The binder covers a largely helical surface of a Micrococcaceae glutaredoxin, where two separate stretches of the target chain present a mix of nonpolar, polar and charged side chains. Every structure and binding effect described here is computed, not measured.

Target sequence, possibly one domain of the protein: MALEVTVHTKDACGECVKTKNALNLRQVPHQTIHVADDQVEKIEQLRDIAEQMGVGATMPFVQVIDTTTGEAEQWFGHRPDKIVEHITTKRSRKQS

Starting binder, a 72-residue minibinder: GEEENKELLEAMYEVAEDMLETAKNPEIIALALELLDMLDDIISQGEKIDPETIREIVRKLERVIEIFLENN

In silico complex, binder last:
Amino acid sequence: MALEVTVHTKDACGECVKTKNALNLRQVPHQTIHVADDQVEKIEQLRDIAEQMGVGATMPFVQVIDTTTGEAEQWFGHRPDKIVEHITTKRSRKQS
Amino acid sequence: GEEENKELLEAMYEVAEDMLETAKNPEIIALALELLDMLDDIISQGEKIDPETIREIVRKLERVIEIFLENN
């Protein structure tokens, strides 16, 4: 197990559902962290991350950490291109 | 049946992902992303795939083949 995938979600988030369903269909293990509306510090942290990235803090927020190399990737929103590039490709062993 | 639809969805998703991973032609990349969006919507709704949706997916895959032949 080399990838740690974390999906931060919120209530009433259709793109969160799409992201989790895509991961589940491919049997990608992932952690879900639900961000409730009253978790002010967490919401502010997510806004700060989005600002540093130059994007909006539109959920979901996805983090992928390769525990072997320490490489990390993150993005906001449902991004099938990012899932393929950073999760599916690494799991398929095509890197070898 | 429902199991056949799941297997079909998984196969189509894998094809679209393979296209996105290996393709360099921008039109093929765009088609792959369109296919993934369609599949994501179907999976999110939890409904079985209707025949018209299957035909549209097949049509997009045929377009990819046409583009490949045109570039060679």
């Amino acid at each position: 197990m080399a990838l740690e995938v974390t999906v931060h979600t919120k209530d009433a988030c259709g793109e969160c559902v799409k992201t989790k369903n895509a991961l589940n269909l491919r049997q990608v293990p992932h952690q879900t962290i639900h961000v409730a509306d009253d978790q002010v510090e967490k919401i502010e942290q997510l806004r700060d991350i989005a600002e540093q990235m130059g994007v909006g803090a539109t959920m979901p927020f996805v983090q992928v950490i390769d525990t072997t190399t320490g490489e990390a990737e993150q993005w906001f929103g449902h991004r099938p291109d990012k899932i393929v590039e950073h999760i599916t490709t690494k799991r398929s062993r095509k890197q070898s | 049946g429902e199991e056949e639809n799941k297997e079909l969805l998984e196969a189509m998703y894998e094809v679209a992902e393979d296209m996105l991973e290996t393709a360099k032609n921008p039109e093929i990349i765009a088609l792959a992303l369109e296919l993934l969006d369609m599949l994501d919507d179907i999976i999110s709704q939890g409904e079985k795939i209707d025949p018209e949706t299957i035909r549209e997916i097949v049509r997009k895959l045929e377009r990819v083949i046409e583009i490949f032949l045109e570039n060679n």

On the target, one helical stretch contributes V17, K18, N21, A22, L25 and R26. The other contributes P80, D81, V84, T88, T89 and S92, with H78 in the loop before it. Each design applies swaps to the running best binder, initially the starting sequence, which has no reliably modelled position on the target.

E2Q in helix 1 and I43L in helix 2 together give a large predicted gain. The binder now settles into a defined pose, with L43 grazing target N21 and Q2 making no lasting contact. So little contact does not explain the gain, and neither swap can be credited alone. Both carry forward in the running best.

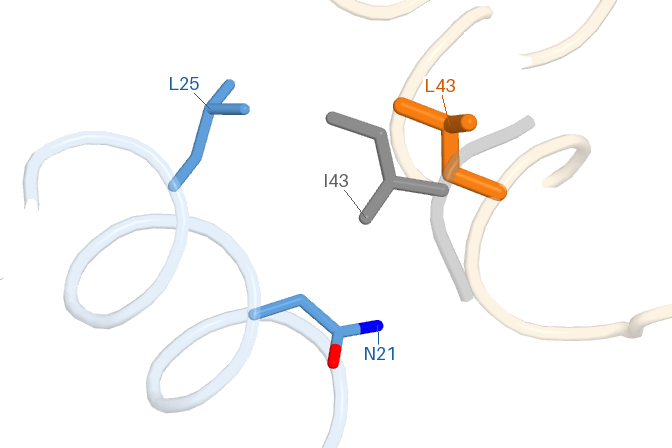
I43L near target N21 and L25, with the old side chain in gray, the new one in orange and target residues in blue. Dashes in these pictures mark polar contacts in a single prediction; the description keeps to bonds found in a majority of the models.

L20F in helix 1 underperforms in silico by a wide margin. The leucine rests against target D81 and V84, whereas the phenylalanine design cannot be placed reliably. A larger, rigid ring may not fit the space that leucine occupies.

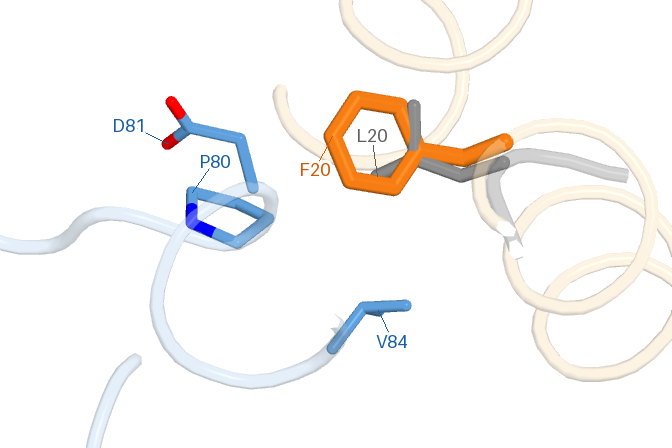
L20F overlaid on the earlier pose, with target P80, D81 and V84.

L43Q in helix 2 is predicted to impair binding severely. Leucine only brushes target N21, yet glutamine leaves the pose uncertain. That faint contact is a poor explanation, and leucine's shape and nonpolar character may instead help support the binder's helices.

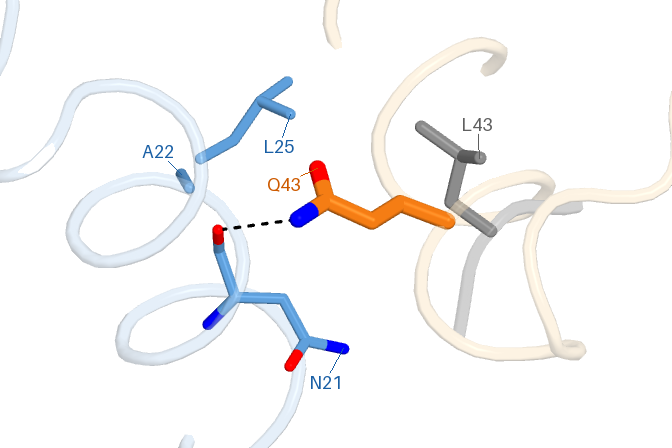
L43Q beside target N21, A22 and L25.

S44T in helix 2 brings a large predicted loss. The serine lightly touches target V17, K18 and N21, and with threonine no clear pose remains. Threonine keeps the hydroxyl but adds a methyl close to the backbone, which may crowd this spot.

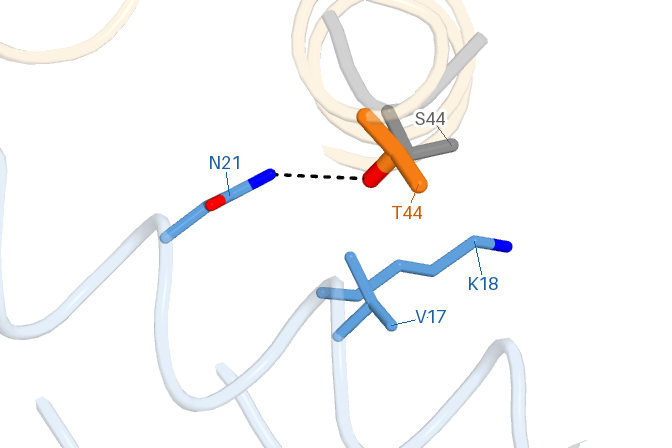
S44T beside target V17, K18 and N21.

With L36I and D41Y, both in helix 2, the design substantially underperforms in silico. In the running best, L36 lies against target P80 and D41 forms a salt bridge with target K18. The variant sits differently, with I36 against K18 and Y41 holding no stable contact. Removing the charge pair plausibly contributes, though the altered branching at position 36 may too.

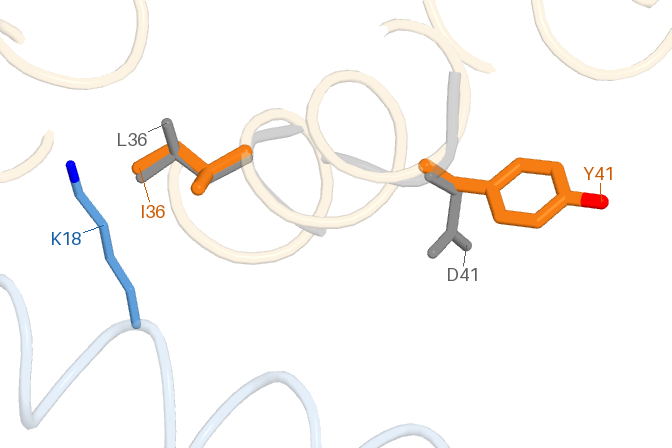
L36I and D41Y near target K18, with the old binder overlaid on the new pose.

Y13A and E17A in helix 1 are predicted to weaken binding greatly. Y13 covers target A22 and L25, while E17 pairs with the charge of target R26 and leans on V84. With the alanines, the binder has no dependable placement. Nonpolar packing and a salt bridge disappear together, so their shares are unknown.

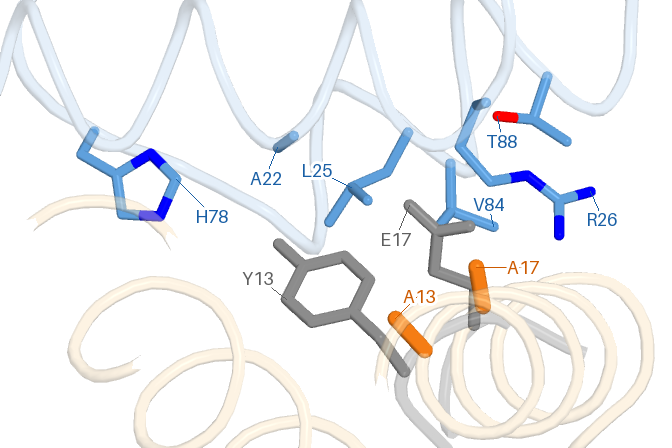
Y13A and E17A with target A22, L25, R26, H78, V84 and T88.

L20A and E21Q in helix 1 produce a predicted loss. Beforehand, L20 meets target D81 and V84, and E21 lies against target V84 and T89, hydrogen bonding to T89 and S92. Afterwards the pose shifts, and both A20 and Q21 make backbone hydrogen bonds with target R26.

Binder L33 gains packing against target P80, but binder Y13 leaves target A22, and binder E14 loses both target L25 and its backbone hydrogen bond with R26. The new contacts apparently do not compensate for the old ones.

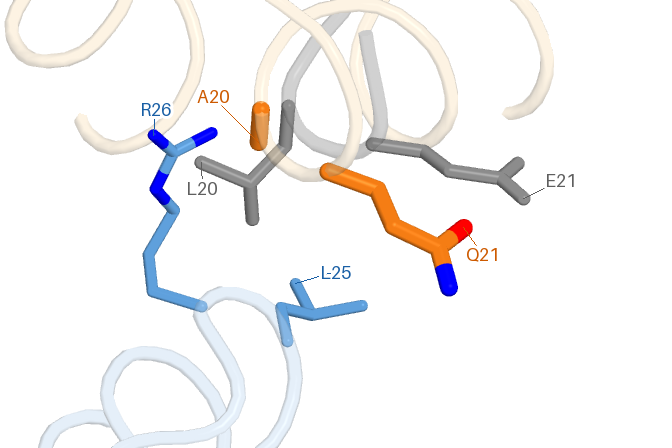
L20A and E21Q near target L25 and R26, with the old binder overlaid on the new pose.

L33A in helix 2 leads to a steep predicted loss. Leucine just reaches target D81, and shortening it leaves the binder's placement unresolved. The contact seems too light to account for this, so leucine may also help hold the binder's own shape.

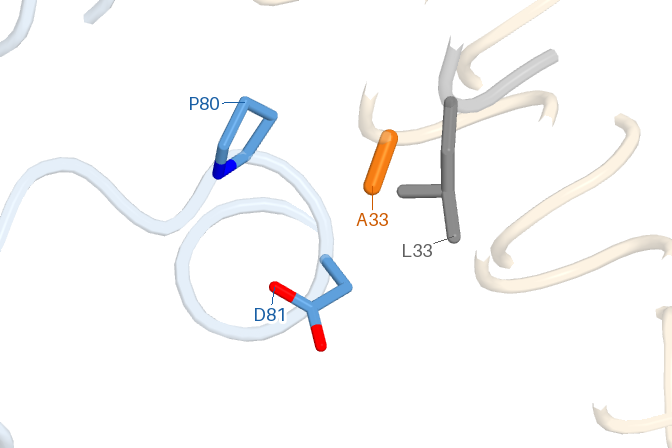
L33A beside target P80 and D81.

D18A and E21L in helix 1 heavily underperform in silico. D18 makes a salt bridge with target R26, and E21 meets target V84, T89 and S92. The variant has no settled pose. Neither replacement can form the original charge pair or side-chain hydrogen bonds, and either could be responsible.

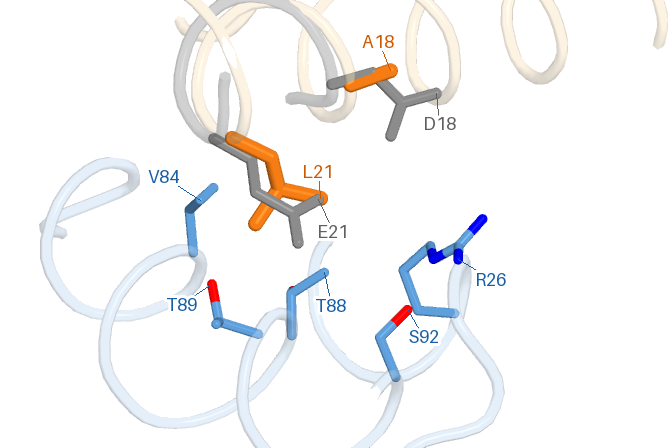
D18A and E21L with target R26, V84, T88, T89 and S92.

E56Q in helix 3 outperforms the running best in silico. Neither residue stays in contact with the target, so the contacts do not explain why removing this negative charge helps. Q56 carries forward.

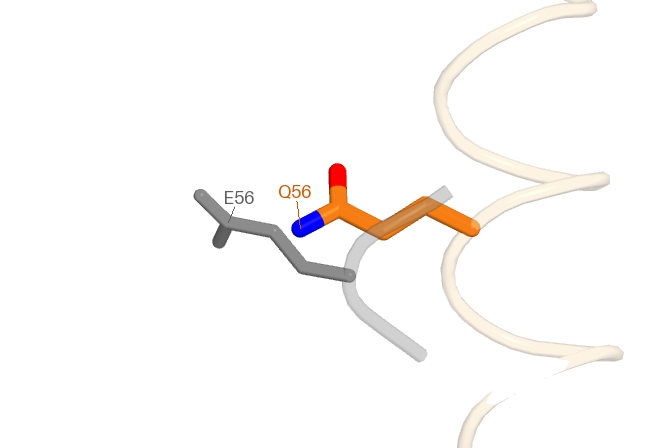
E56Q, with no target residue close enough to be drawn.

L20F in helix 1, now alongside Q56, again gives a large predicted loss. Leucine's fit against target D81 and V84 gives way to an uncertain pose, supporting the idea that the ring is a poor match here.

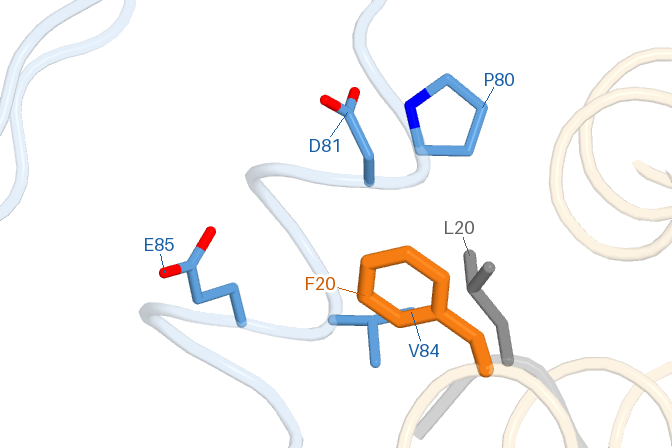
L20F beside target P80, D81, V84 and E85.

L33Y in helix 2 is predicted to impair binding sharply. Leucine skims target D81, while tyrosine yields no reliable pose. Since both alanine and tyrosine fare poorly, this position may need a side chain of leucine's size and shape.

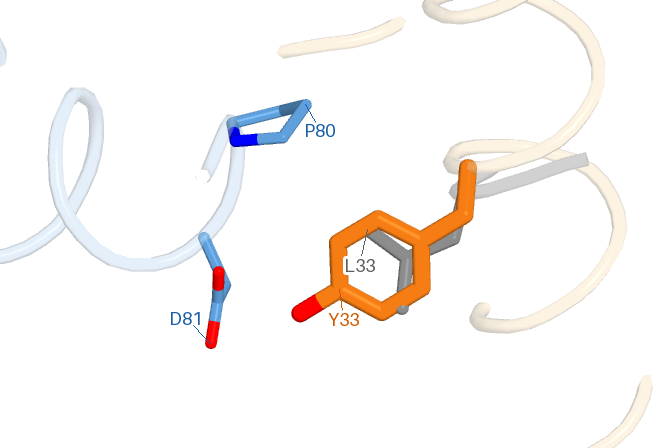
L33Y beside target P80 and D81.

For E14D in helix 1, the predicted loss is large. The glutamate lies along target L25 and R26 and has a backbone hydrogen bond with R26. Aspartate preserves the charge, yet the binder no longer finds a clear position. The extra methylene of glutamate probably supplies useful reach and packing.

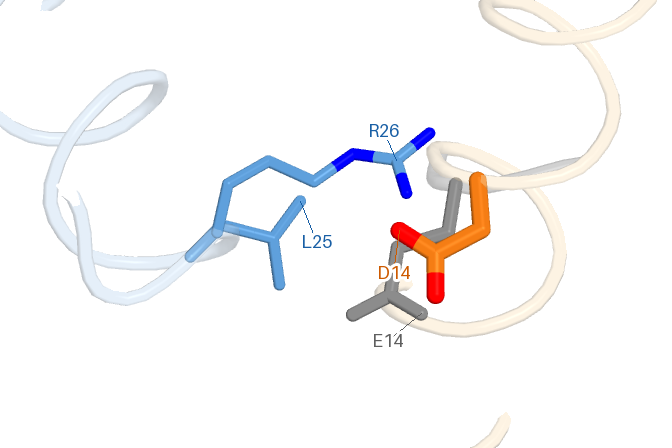
E14D beside target L25 and R26.

E21Q in helix 1 and L33I in helix 2 underperform in silico by a long way. E21 touches target V84 and hydrogen bonds to T89, and L33 brushes target D81. The swaps roughly preserve size while altering charge and branching, but the pose becomes indeterminate. Which change matters more is unresolved.

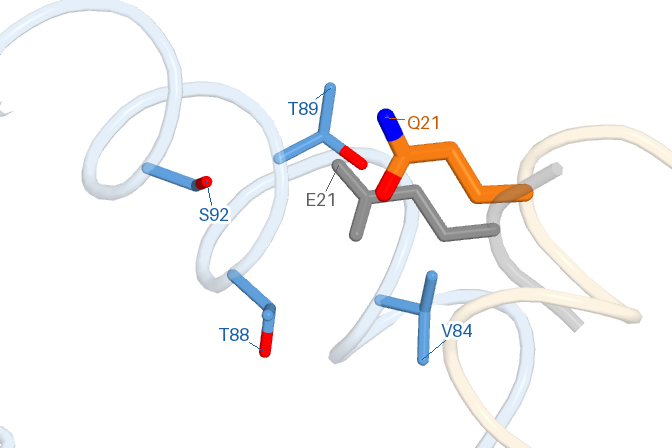
E21Q beside target V84, T88, T89 and S92.

L33Q and L43F, both in helix 2, cause a major predicted loss. The leucines lightly touch target D81 and N21, respectively, and their replacements leave no trustworthy pose. This agrees with a preference for leucine at both positions, without isolating either swap.

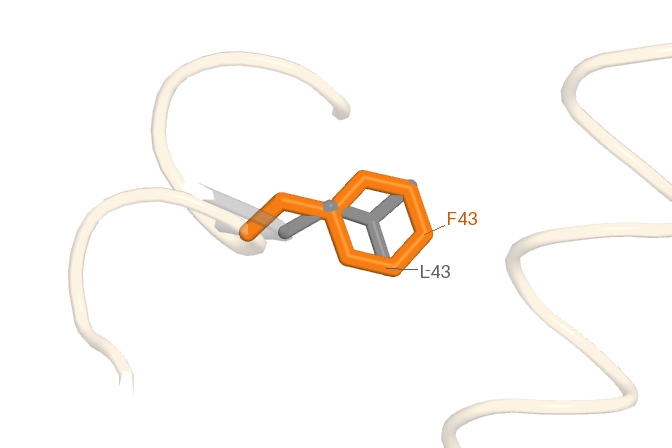
L43F overlaid on the earlier pose, with no target residue close enough to be drawn.

I29R in helix 2 and I67D in helix 3 are predicted to improve binding. Neither isoleucine has a lasting target contact. R29 now just reaches target D81, while D67 remains uninvolved. Attraction between the arginine and that target aspartate could help, but the contact is marginal and the swaps are not tested separately. Both join the running best.

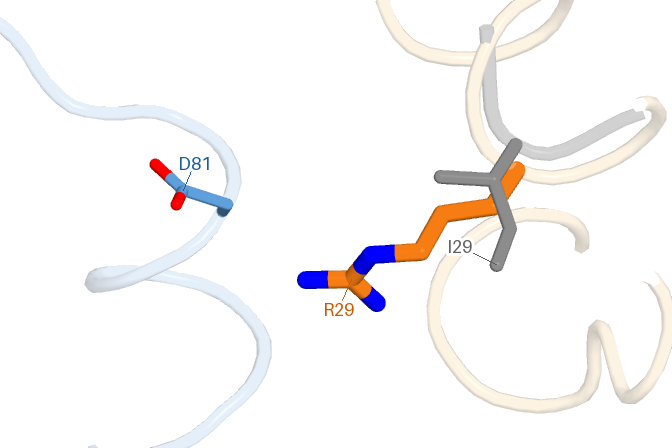
I29R beside target D81.

E21D in helix 1 and L36Y in helix 2 are predicted to impair binding greatly. E21 spans target V84 and T89, L36 rests on target P80, and the variant cannot be placed with confidence. Aspartate may fall short of the T89 hydrogen bond, tyrosine may crowd the proline, or both.

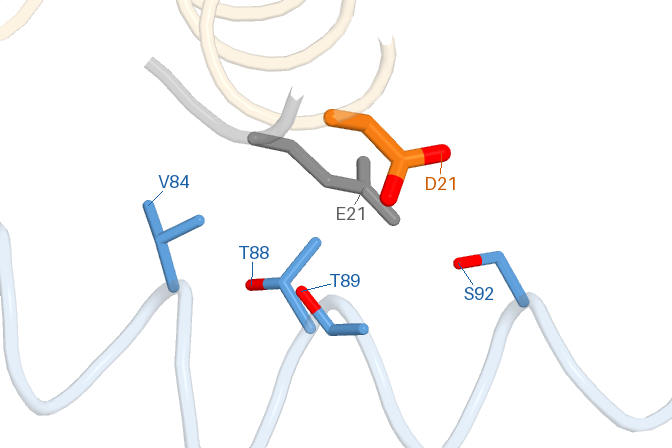
E21D beside target V84, T88, T89 and S92.

T22R in helix 1 yields a predicted gain. Neither side chain makes a persistent target contact, leaving the interface without an explanation. Arginine generally suits a helix better than threonine, so the benefit may lie within the binder. R22 carries forward.

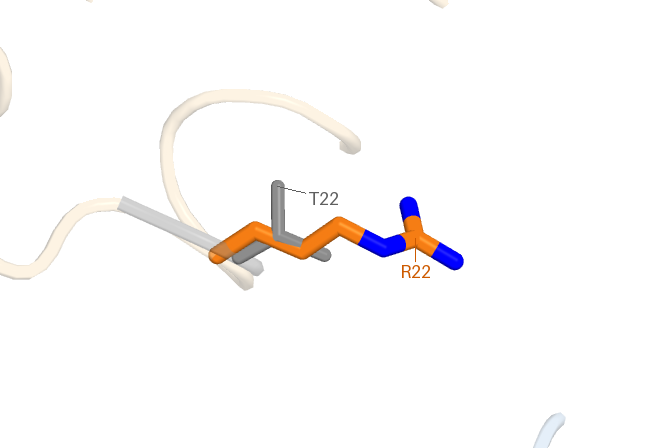
T22R, with no target residue close enough to be drawn.

L20F and E21L in helix 1 markedly underperform in silico. L20's packing with target D81 and V84 and E21's contacts with target V84 and T89 give way to an undefined pose. L20F alone already causes a large predicted loss, so this says little about L21.

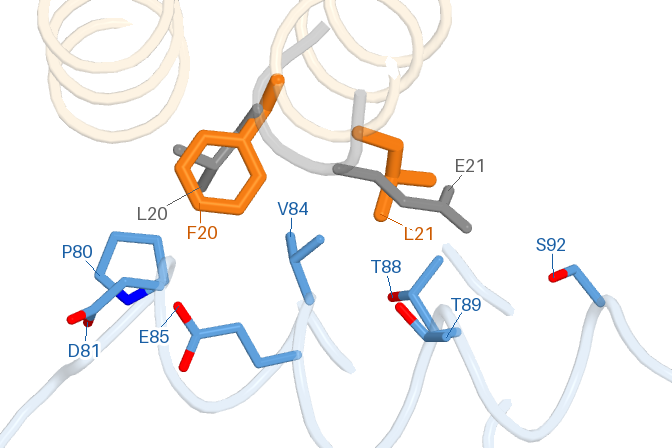
L20F and E21L with target P80, D81, V84, E85, T88, T89 and S92.

The best design overall carries E2Q, T22R, I29R, I43L, E56Q and I67D. It far outperforms the starting binder in silico and has a confidently modelled interface.

Final binder: GQEENKELLEAMYEVAEDMLERAKNPEIRALALELLDMLDDILSQGEKIDPETIRQIVRKLERVIEDFLENN

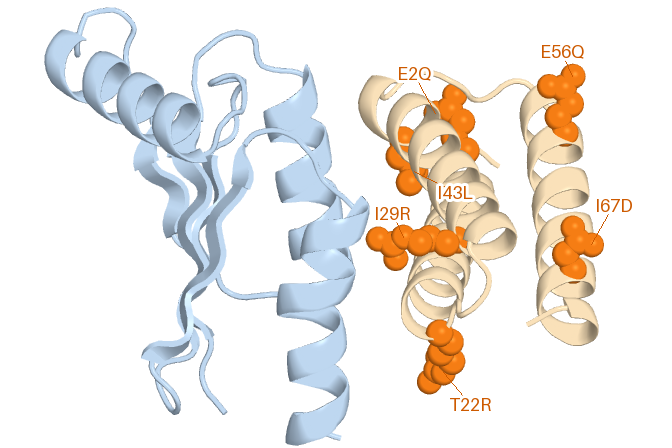
The final complex, with the target in pale blue, the binder in pale orange and side chains that differ from the start as orange spheres.

The predictions favor an interface carried by the binder's first two helices, with acidic side chains facing the target's positive charges and close packing around them. In helix 1, E17 and D18 pair with target R26, while E10, Y13 and the full length of E14 cover target L25, with Y13 also reaching A22. Leucine at position 20 suits target D81 and V84, and glutamate at 21 both meets V84 and hydrogen bonds to target T89.

In helix 2, the predictions favor leucines at 33 and 36 against target D81 and P80, another leucine at 43, and a small serine at 44 beside target K18. Binder D41 forms a salt bridge with that lysine, and binder D40 lies against it while hydrogen bonding to target H78. Support is most direct for binder positions 14, 20, 33, 43 and 44, where single swaps isolate the effect. The rest relies on paired swaps or modelled contacts alone.

The changes to avoid, by these predictions, are aromatic rings in place of these leucines, trimming L33, making position 43 polar, branching at 44, and shortening or neutralizing the interface acids. The favored swaps all lie at the edge of the interface or away from it, and leave its main side chains intact.